Engineer: An arginine on a target loop marks the site we are looking at. The target is a translation elongation factor EFTu-like domain-containing protein from Nocardia, and the binder is an antibody Fv.

Target: MTEVNFTVTDVFDIQTRDGLLVAGQLVSGEITAGDVLRNATTGKPVTVLGVEFHSSREPGRFTLIIDRRDHAHIQVGQHLEGPR

Starting binder: VH: QVQLQESGAGLVKPSETLSLTCGVAGGSISGFTWSWIRQPPGKGLEWIGEIDADGSTNYNPSLKSRVTISVDTSKSQFSLKLSSVTAADTAVYYCARVLFLSSSGVIFVYWGQGTLVTVSS VL: DIQMTQSPSILSASVGDRVTITCRASQSTNNPVAWYQQKPGKAPTLVIFDTTSSKSGVPSRFSGTESGTEFTLTISSLQPDDFATYYCQQYYNGVATFGQGTKLEIK

Computed backbone of the complex, before any changes:
């Protein structure tokens, strides 16, 4: 099973009902709702509540819906990895 | 941390071509979709069009015959040309980065500051 | 093309009021609607969007609803910073469309 590697390019903390939006590039692996990833630099957990797929016009780009409680665990430019 | 800045001539004569450039800093221009949006003084927002990562464009049908959007990755810029302008094309012009949400949603998350272009004799 | 009809055009209200702005699409698309706030001399900023049917979230004074072709933005307790112009926006069939705007003014 290929380990997840996801590079964070944008974090949007906007007034939504769905959680924190974290956009980025999926380098390897697959992400699904319910996954708990970790910040590769700090080890802090990041709970994926949902996955929004981008159109084929931006291949490999995904927007994750993240539990708002994990906002402090994520910054632009960081990598998310897991499980392991 | 993406930052967008519009530039170009602020005064354009009728029948000429309006030409603007958006500089992209603090992030890559490649791999994203970019958009132009305008707002006539005292009026609402009007989407002009977009260019995606593979160079494909979608334009507002009301402007399509006069619009060209292009990207120059070596300069980290994308551009708008609007031909045959009239006074009705006087507006603040914004560049923006698109975020796709699911297969059907589009929102504009990073905007430039806007630049006024006046079409006048 | 989708037409987005926004109402009211001007809304006068006081700090602490609850206000609702409505945007109606000319046809059903099942596509989400986004809402933007714009202050004079500034670019618009994204305020809220409803991209899923999830009910979870932190309580906030900005909320959105949809029913058929009708979309609303509600501000439950106006703050001074909320007086601005608001635009709805939808994307359908390769075309982004904004409503004509609602100016929210202090009474």
């Amino acid at each position: 099973m290929t380990e997840v590697n996801f590079t964070v390019t944008d974090v949007f903390d906007i007034q939504t009902r769905d959680g924190l939006l974290v956009a980025g590039q999926l380098v390897s692996g697959e992400i699904t709702a319910g996954d708990v990833l970790r910040n590769a630099t700090t080890g802090k957990p990041v709970t994926v509540l949902g996955v929004e797929f981008h159109s084929s016009r931006e291949p490999g780009r995904f927007t994750l819906i993240i539990d708002r409680r994990d906002h402090a665990h994520i910054q632009v430019g960081q990598h998310l990895e897991g499980p392991r | 941390q993406v930052q967008l800045q519009e530039s170009g001539a602020g005064l354009v004569k009728p029948s000429e071509t309006l030409s603007l450039t958006c500089g992209v800093a603090g992030g890559s221009i490649s791999g994203f979709t970019w958009s132009w949006i305008r707002q006539p003084p005292g009026k609402g927002l009007e989407w002009i069009g977009e260019i995606d990562a593979d160079g494909s464009t979608n334009y507002n049908p009301s402007l399509k015959s006069r619009v060209t959007i292009s990207v120059d990755t070596s300069k980290s810029q994308f551009s708008l040309k609007l031909s045959s302008v009239t006074a009705a094309d006087t507006a603040v012009y914004y560049c923006a980065r698109v975020l796709f949400l699911s297969s059907s949603g589009v929102i504009f998350v990073y905007w430039g500051q806007g630049t006024l272009v006046t079409v006048s004799s | 093309d989708i037409q987005m009809t926004q109402s009211p055009s001007i809304l006068s209200a006081s700090v602490g009021d609850r206000v609702t702005i409505t945007c109606r699409a000319s046809q059903s698309t099942n596509n989400p609607v986004a809402w933007y706030q714009q202050k004079p001399g500034k670019a618009p900023t994204l305020v809220i969007f409803d991209t899923t049917s999830s009910k979870s979230g932190v309580p906030s004074r900005f909320s959105g609803t949809e029913s058929g072709t009708e979309f609303t933005l509600t501000i439950s307790s106006l703050q001074p910073d909320d007086f601005a112009t608001y635009y709805c926006q939808q994307y359908y069939n390769g075309v982004a469309t904004f409503g004509q705007g609602t100016k929210l003014e202090i009474k």

Analyst: All structures and outcomes here come from comparing computed predictions, not from measurement. Numbering is sequential along each chain; binder residues carry VH or VL, and the rest are the target's. A round's substitutions carry forward only if they beat the baseline, the best design so far.

Engineer: Do VH D52F, S103E and I107L strengthen or weaken the complex?

Analyst: They strengthen it greatly in the prediction, and become the baseline. VH F52 packs against R57, replacing a salt bridge. VH E103 loses a faint contact with F53, while VH L107 grazes I14 and L21. The pose shifts, and no single substitution can take the credit.

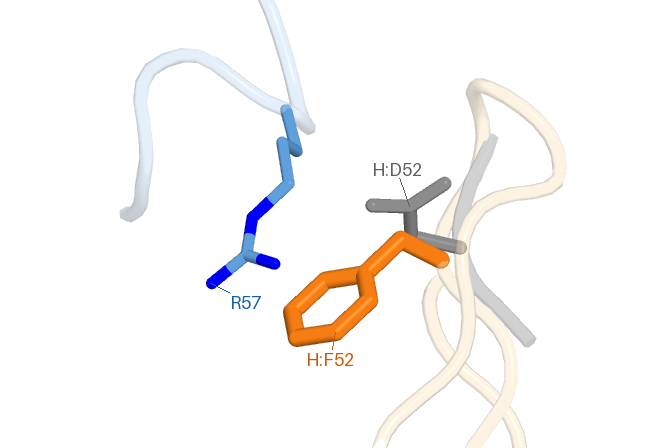
VH D52F beside R57, with the old side chain gray, the new one orange and target residues blue. Each close-up shows one of several predicted models, with close polar atoms joined by dashes; some don't hold up in repeat predictions, and the text doesn't count them.

Engineer: Do VH F32K and VL D50E make this a weaker binder?

Analyst: Yes, predicted binding is weaker. VH K32 trades packing on R61 for a salt bridge to D10, and VL E50 loses the bridge to R17. The new charge pair apparently cannot cover those losses.

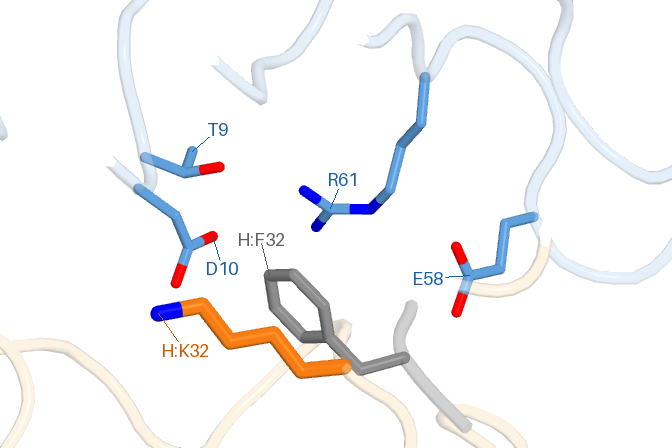
VH F32K among T9, D10, E58 and R61.

Engineer: I only have budget for variants that improve binding. Does VH L101K with VL S54Y qualify?

Analyst: It doesn't; modelled binding drops sharply. VH K101 pairs with E52 but gives up leucine's packing against E52 and T63, and the pose moves. VL position 54 stays off the target, so the lysine is the likelier cause.

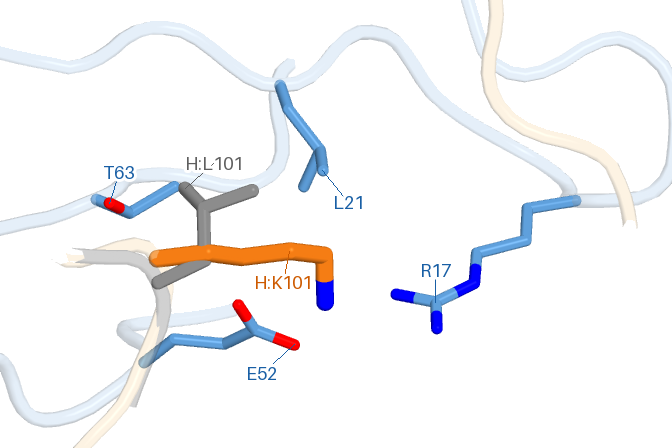
VH L101K near L21, E52 and T63, with the old binder laid onto the new pose.

Engineer: If we make VH N58D and G105L, do we lose affinity?

Analyst: No, a large gain is predicted, and both join the baseline. VH D58 turns a glancing contact with R57 into a salt bridge, plausibly because its charge complements the arginine. VH L105 now brushes I14 and the pose shifts, so either substitution may contribute.

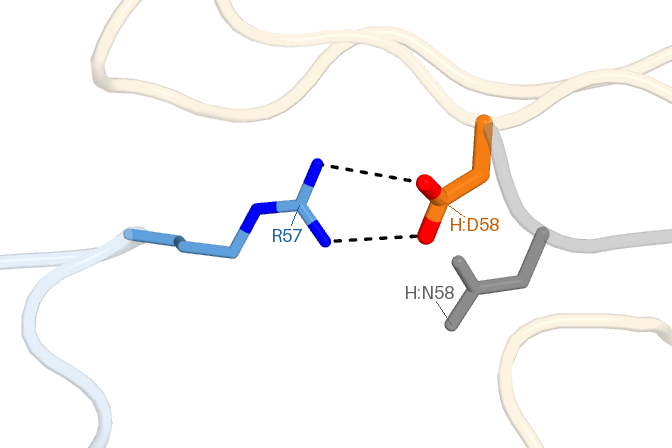
VH N58D beside R57.

Engineer: Would you keep or drop VH F52Y with D58N?

Analyst: Drop it; predicted binding suffers badly. VH Y52 still lies against R57, but neutral VH N58 loses the salt bridge. Backbone hydrogen bonds from VH D54 and VH T57 to that arginine also disappear.

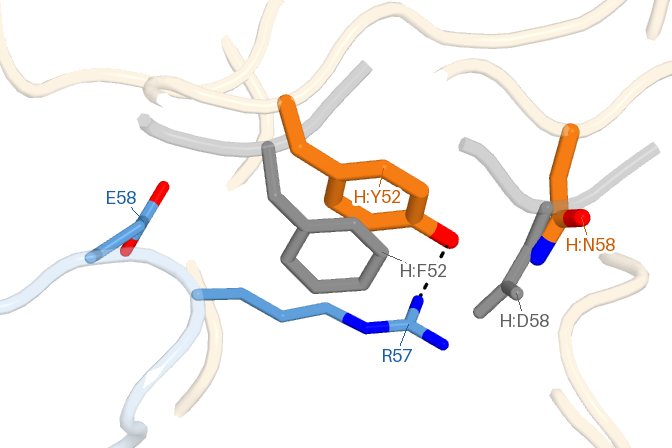
VH F52Y and D58N near R57 and E58.

Engineer: I'm thinking about VH G31A, D54N and L101Q. Worth it?

Analyst: Probably not; binding is predicted to fall steeply. VH N54 loses the backbone hydrogen bond with R57, and polar VH Q101 only skims F12, where leucine packs. VH position 31 makes light contact either way.

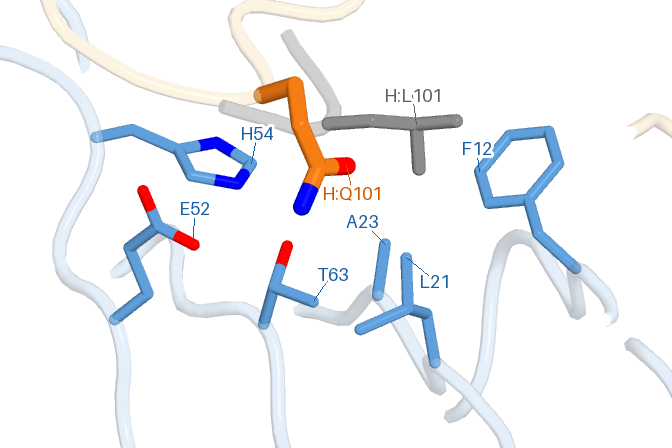
VH L101Q among F12, L21, E52 and T63.

Engineer: Do VL F49Y and S54L strengthen or weaken the complex?

Analyst: They strengthen the modelled complex, and both enter the baseline. VL Y49, a framework residue, keeps its ring against F12 and I14 and adds a hydrogen bond to the D13 backbone. VL position 54 makes no steady contact, so the new hydroxyl is the likelier contributor.

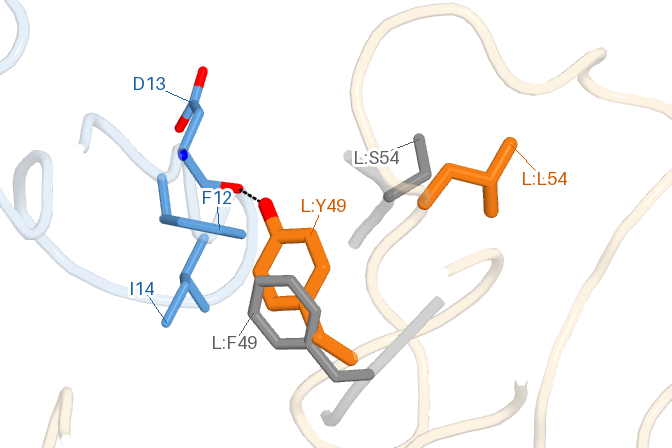
VL F49Y and S54L, shown with F12, D13 and I14.

Engineer: Do VH F52Y and F100P weaken the binder?

Analyst: Yes, it is predicted to be much weaker. VH Y52 keeps its R57 packing. VH P100 rests against F53 and E58 but loses the backbone hydrogen bond to T63, perhaps because proline constrains the loop and lacks an amide hydrogen.

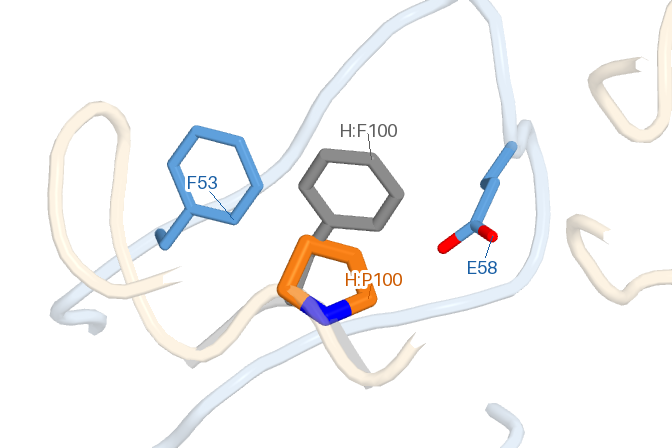
VH F100P beside F53 and E58.

Engineer: Does VH F52Y with D58N and F100L earn a place in my budget?

Analyst: It doesn't; computed binding goes far down. VH Y52 still meets R57, but VH N58 offers it only a hydrogen bond instead of a salt bridge. VH L100 settles against E58, losing both F53 and T63.

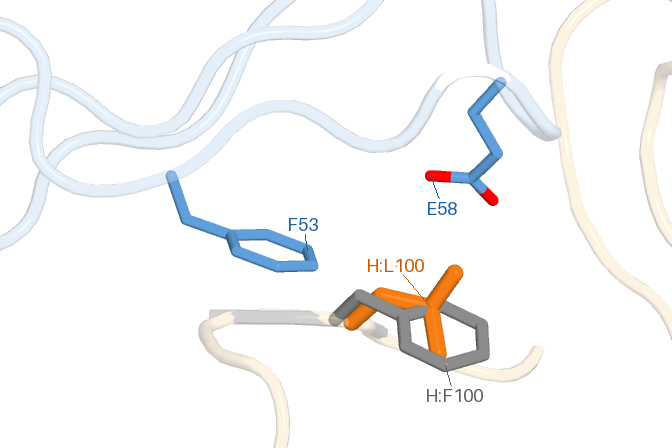
VH F100L beside F53 and E58.

Engineer: If we make VH S56Y and E103S, do we lose affinity?

Analyst: Yes, predicted affinity falls. VH Y56 replaces a hydrogen bond to R57 with packing, and the arginine's salt bridge moves from VH D58 to VH D54. The bulky ring may disturb that arrangement. VH position 103 touches F53 either way.

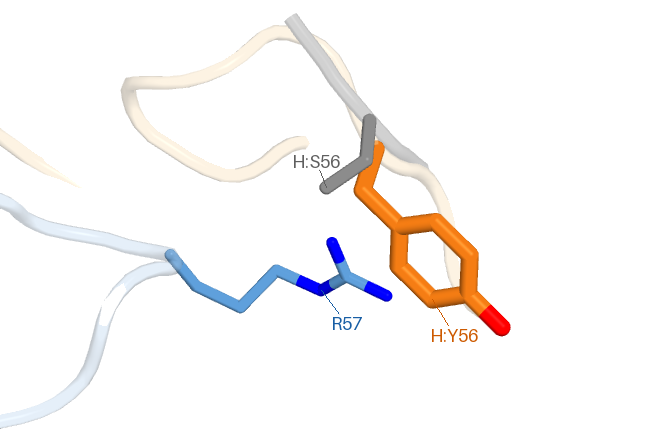
VH S56Y beside R57.

Engineer: Would you keep or drop VH T33K, L101M and L107V?

Analyst: Drop them; predicted binding suffers severely. No reliable pose emerges, so the new contacts are unknown. In the baseline, VH T33 hydrogen-bonds to E58 and both leucines cover F12, so this round puts two regions at risk.

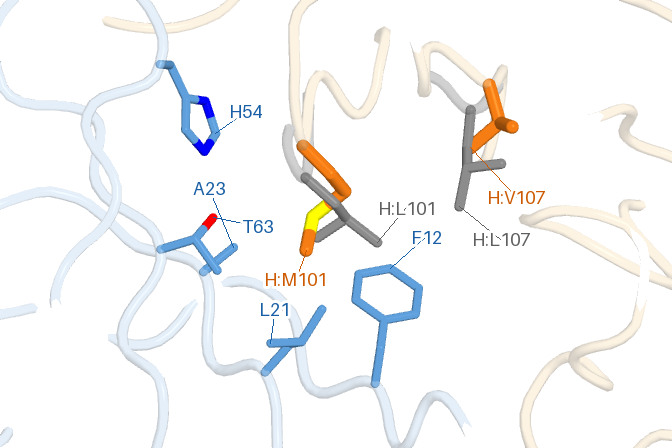
VH L101M and L107V near F12, L21 and T63.

Engineer: I'm considering VH F100R with VL N30G. Worth it?

Analyst: Probably not; binding is expected to fall. VH R100 lies against E58, giving up the F53 packing and the T63 backbone bond. VL position 30 has no steady contact before or after, which points toward the lost phenylalanine.

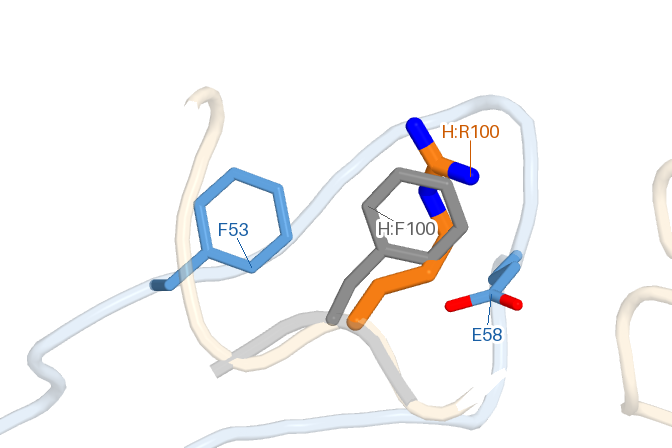
VH F100R beside F53 and E58.

Engineer: Do VH F52Q and S56Y strengthen or weaken the complex?

Analyst: They weaken it greatly in the prediction. VH Q52 still touches R57, but VH Y56 loses its hold, and the backbone bonds from VH A53 and VH D54 to R57 vanish. A flexible amide may support the arginine less well than a flat ring.

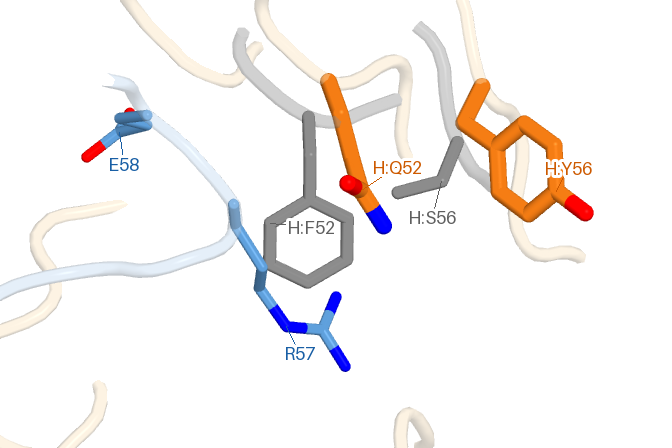
VH F52Q and S56Y near R57 and E58.

Engineer: Do VH D58E and L101R make a weaker binder?

Analyst: Yes, a far weaker one, as modelled. VH E58 keeps the charge yet loses R57, suggesting that length matters too. In a shifted pose, VH R101 leaves F12 and L21 to pair with E52, close to the like charge of R17.

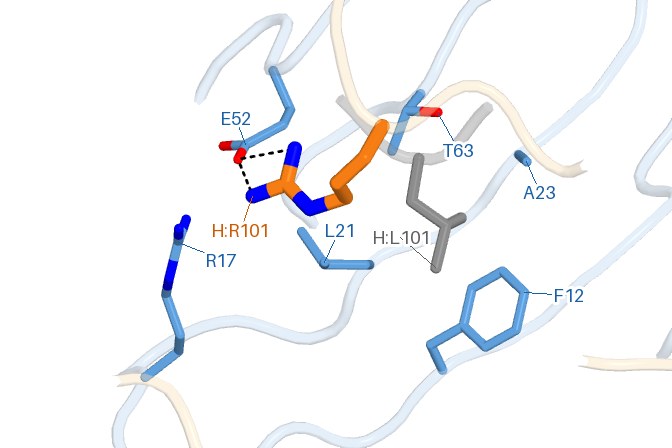
VH L101R among F12, R17, L21 and E52.

Engineer: Does VH G31R with T33K and F52D qualify for the budget?

Analyst: It doesn't; predicted binding drops heavily, with no trustworthy pose to explain why. Possibly the long side chains fit poorly where VH G31 skirts R61 and VH T33 bonds to E58. The ring against R57 is also gone.

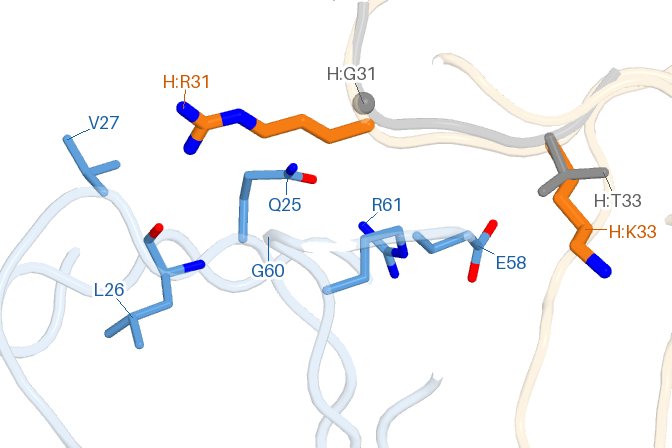
VH G31R and T33K near Q25, E58 and R61, with the variant laid onto the baseline pose.

Engineer: With VH D58L, VH Y110F and VL Y49H, do we lose affinity?

Analyst: Yes, computed affinity falls. Each removes polar contacts: VH L58 loses the R57 salt bridge, VH F110 the hydrogen bonds to T9 and D10, and VL H49 the bond to D13, though it still covers F12 and I14.

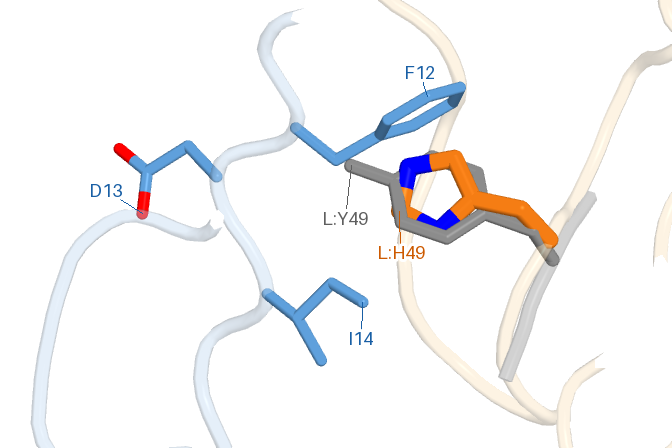
VL Y49H beside F12, D13 and I14.

Engineer: Keep or drop VH F52Y, F100R and L101F?

Analyst: Drop them; modelled binding suffers greatly. VH Y52 stays on R57, and VH F101 on F12 and L21. However, VH R100 leaves F53 for E58, and both backbone bonds to T63 are lost.

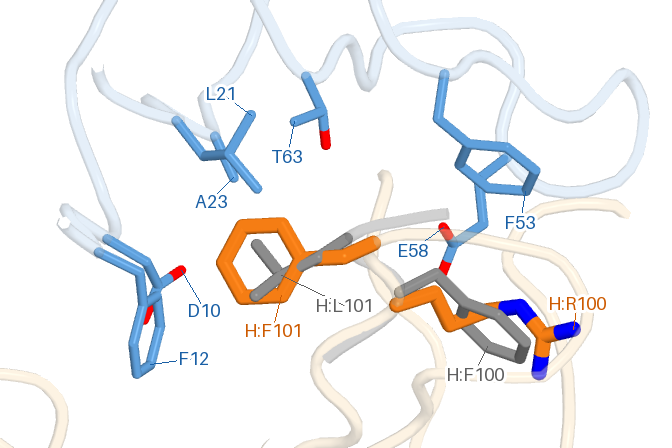
VH L101F and F100R among F12, L21, F53, E58 and T63.

Engineer: How about VH L101M with VL Y49L? Worth it?

Analyst: Probably not; a fall in binding is predicted. VH M101 keeps F12 and L21 and reaches A23, but loses the T63 bond. VL L49 holds F12 while losing I14 and D13. Being hydrophobic seems not to be enough.

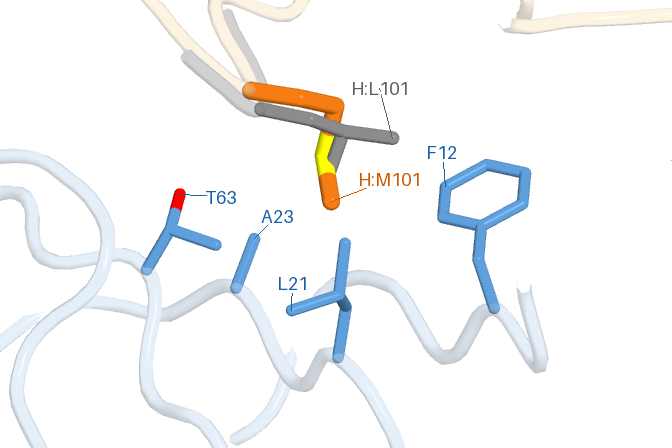
VH L101M among F12, L21, A23 and T63.

Engineer: Which design ranks highest overall?

Analyst: The round seven baseline, predicted to bind far better than the start, with a confidently modelled interface. It carries VH D52F, N58D, S103E, G105L and I107L, plus VL F49Y and S54L.

Its sequence: VH: QVQLQESGAGLVKPSETLSLTCGVAGGSISGFTWSWIRQPPGKGLEWIGEIFADGSTDYNPSLKSRVTISVDTSKSQFSLKLSSVTAADTAVYYCARVLFLSESLVLFVYWGQGTLVTVSS VL: DIQMTQSPSILSASVGDRVTITCRASQSTNNPVAWYQQKPGKAPTLVIYDTTSLKSGVPSRFSGTESGTEFTLTISSLQPDDFATYYCQQYYNGVATFGQGTKLEIK

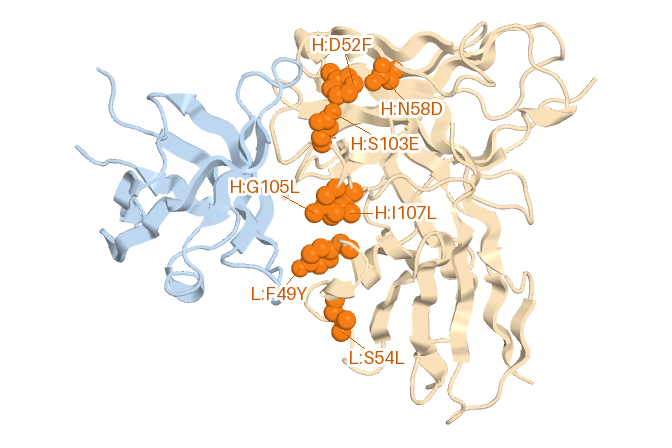
The final complex, with the target pale blue, the binder pale orange and side chains that differ from the start as orange spheres.

Engineer: So what does this target want from a binder?

Analyst: The predictions favor surrounding R57 with phenylalanine at VH 52, a small hydrogen-bonding residue at VH 56, aspartate at VH 58 and backbone bonds from the same loop, while VH T33 holds E58. On the strands, they favor VH F100 against F53 and VH L101 against F12 and L21, both with backbone bonds to T63. Tyrosines at VL 49 and VH 110 add hydrogen bonds around that hydrophobic patch.

They disfavor charged or polar side chains at VH 101, lysine at VH 33, and replacing VH F52, VH D58 or VH F100, even with similar residues. Every round combines substitutions, so these preferences for individual positions remain inferences.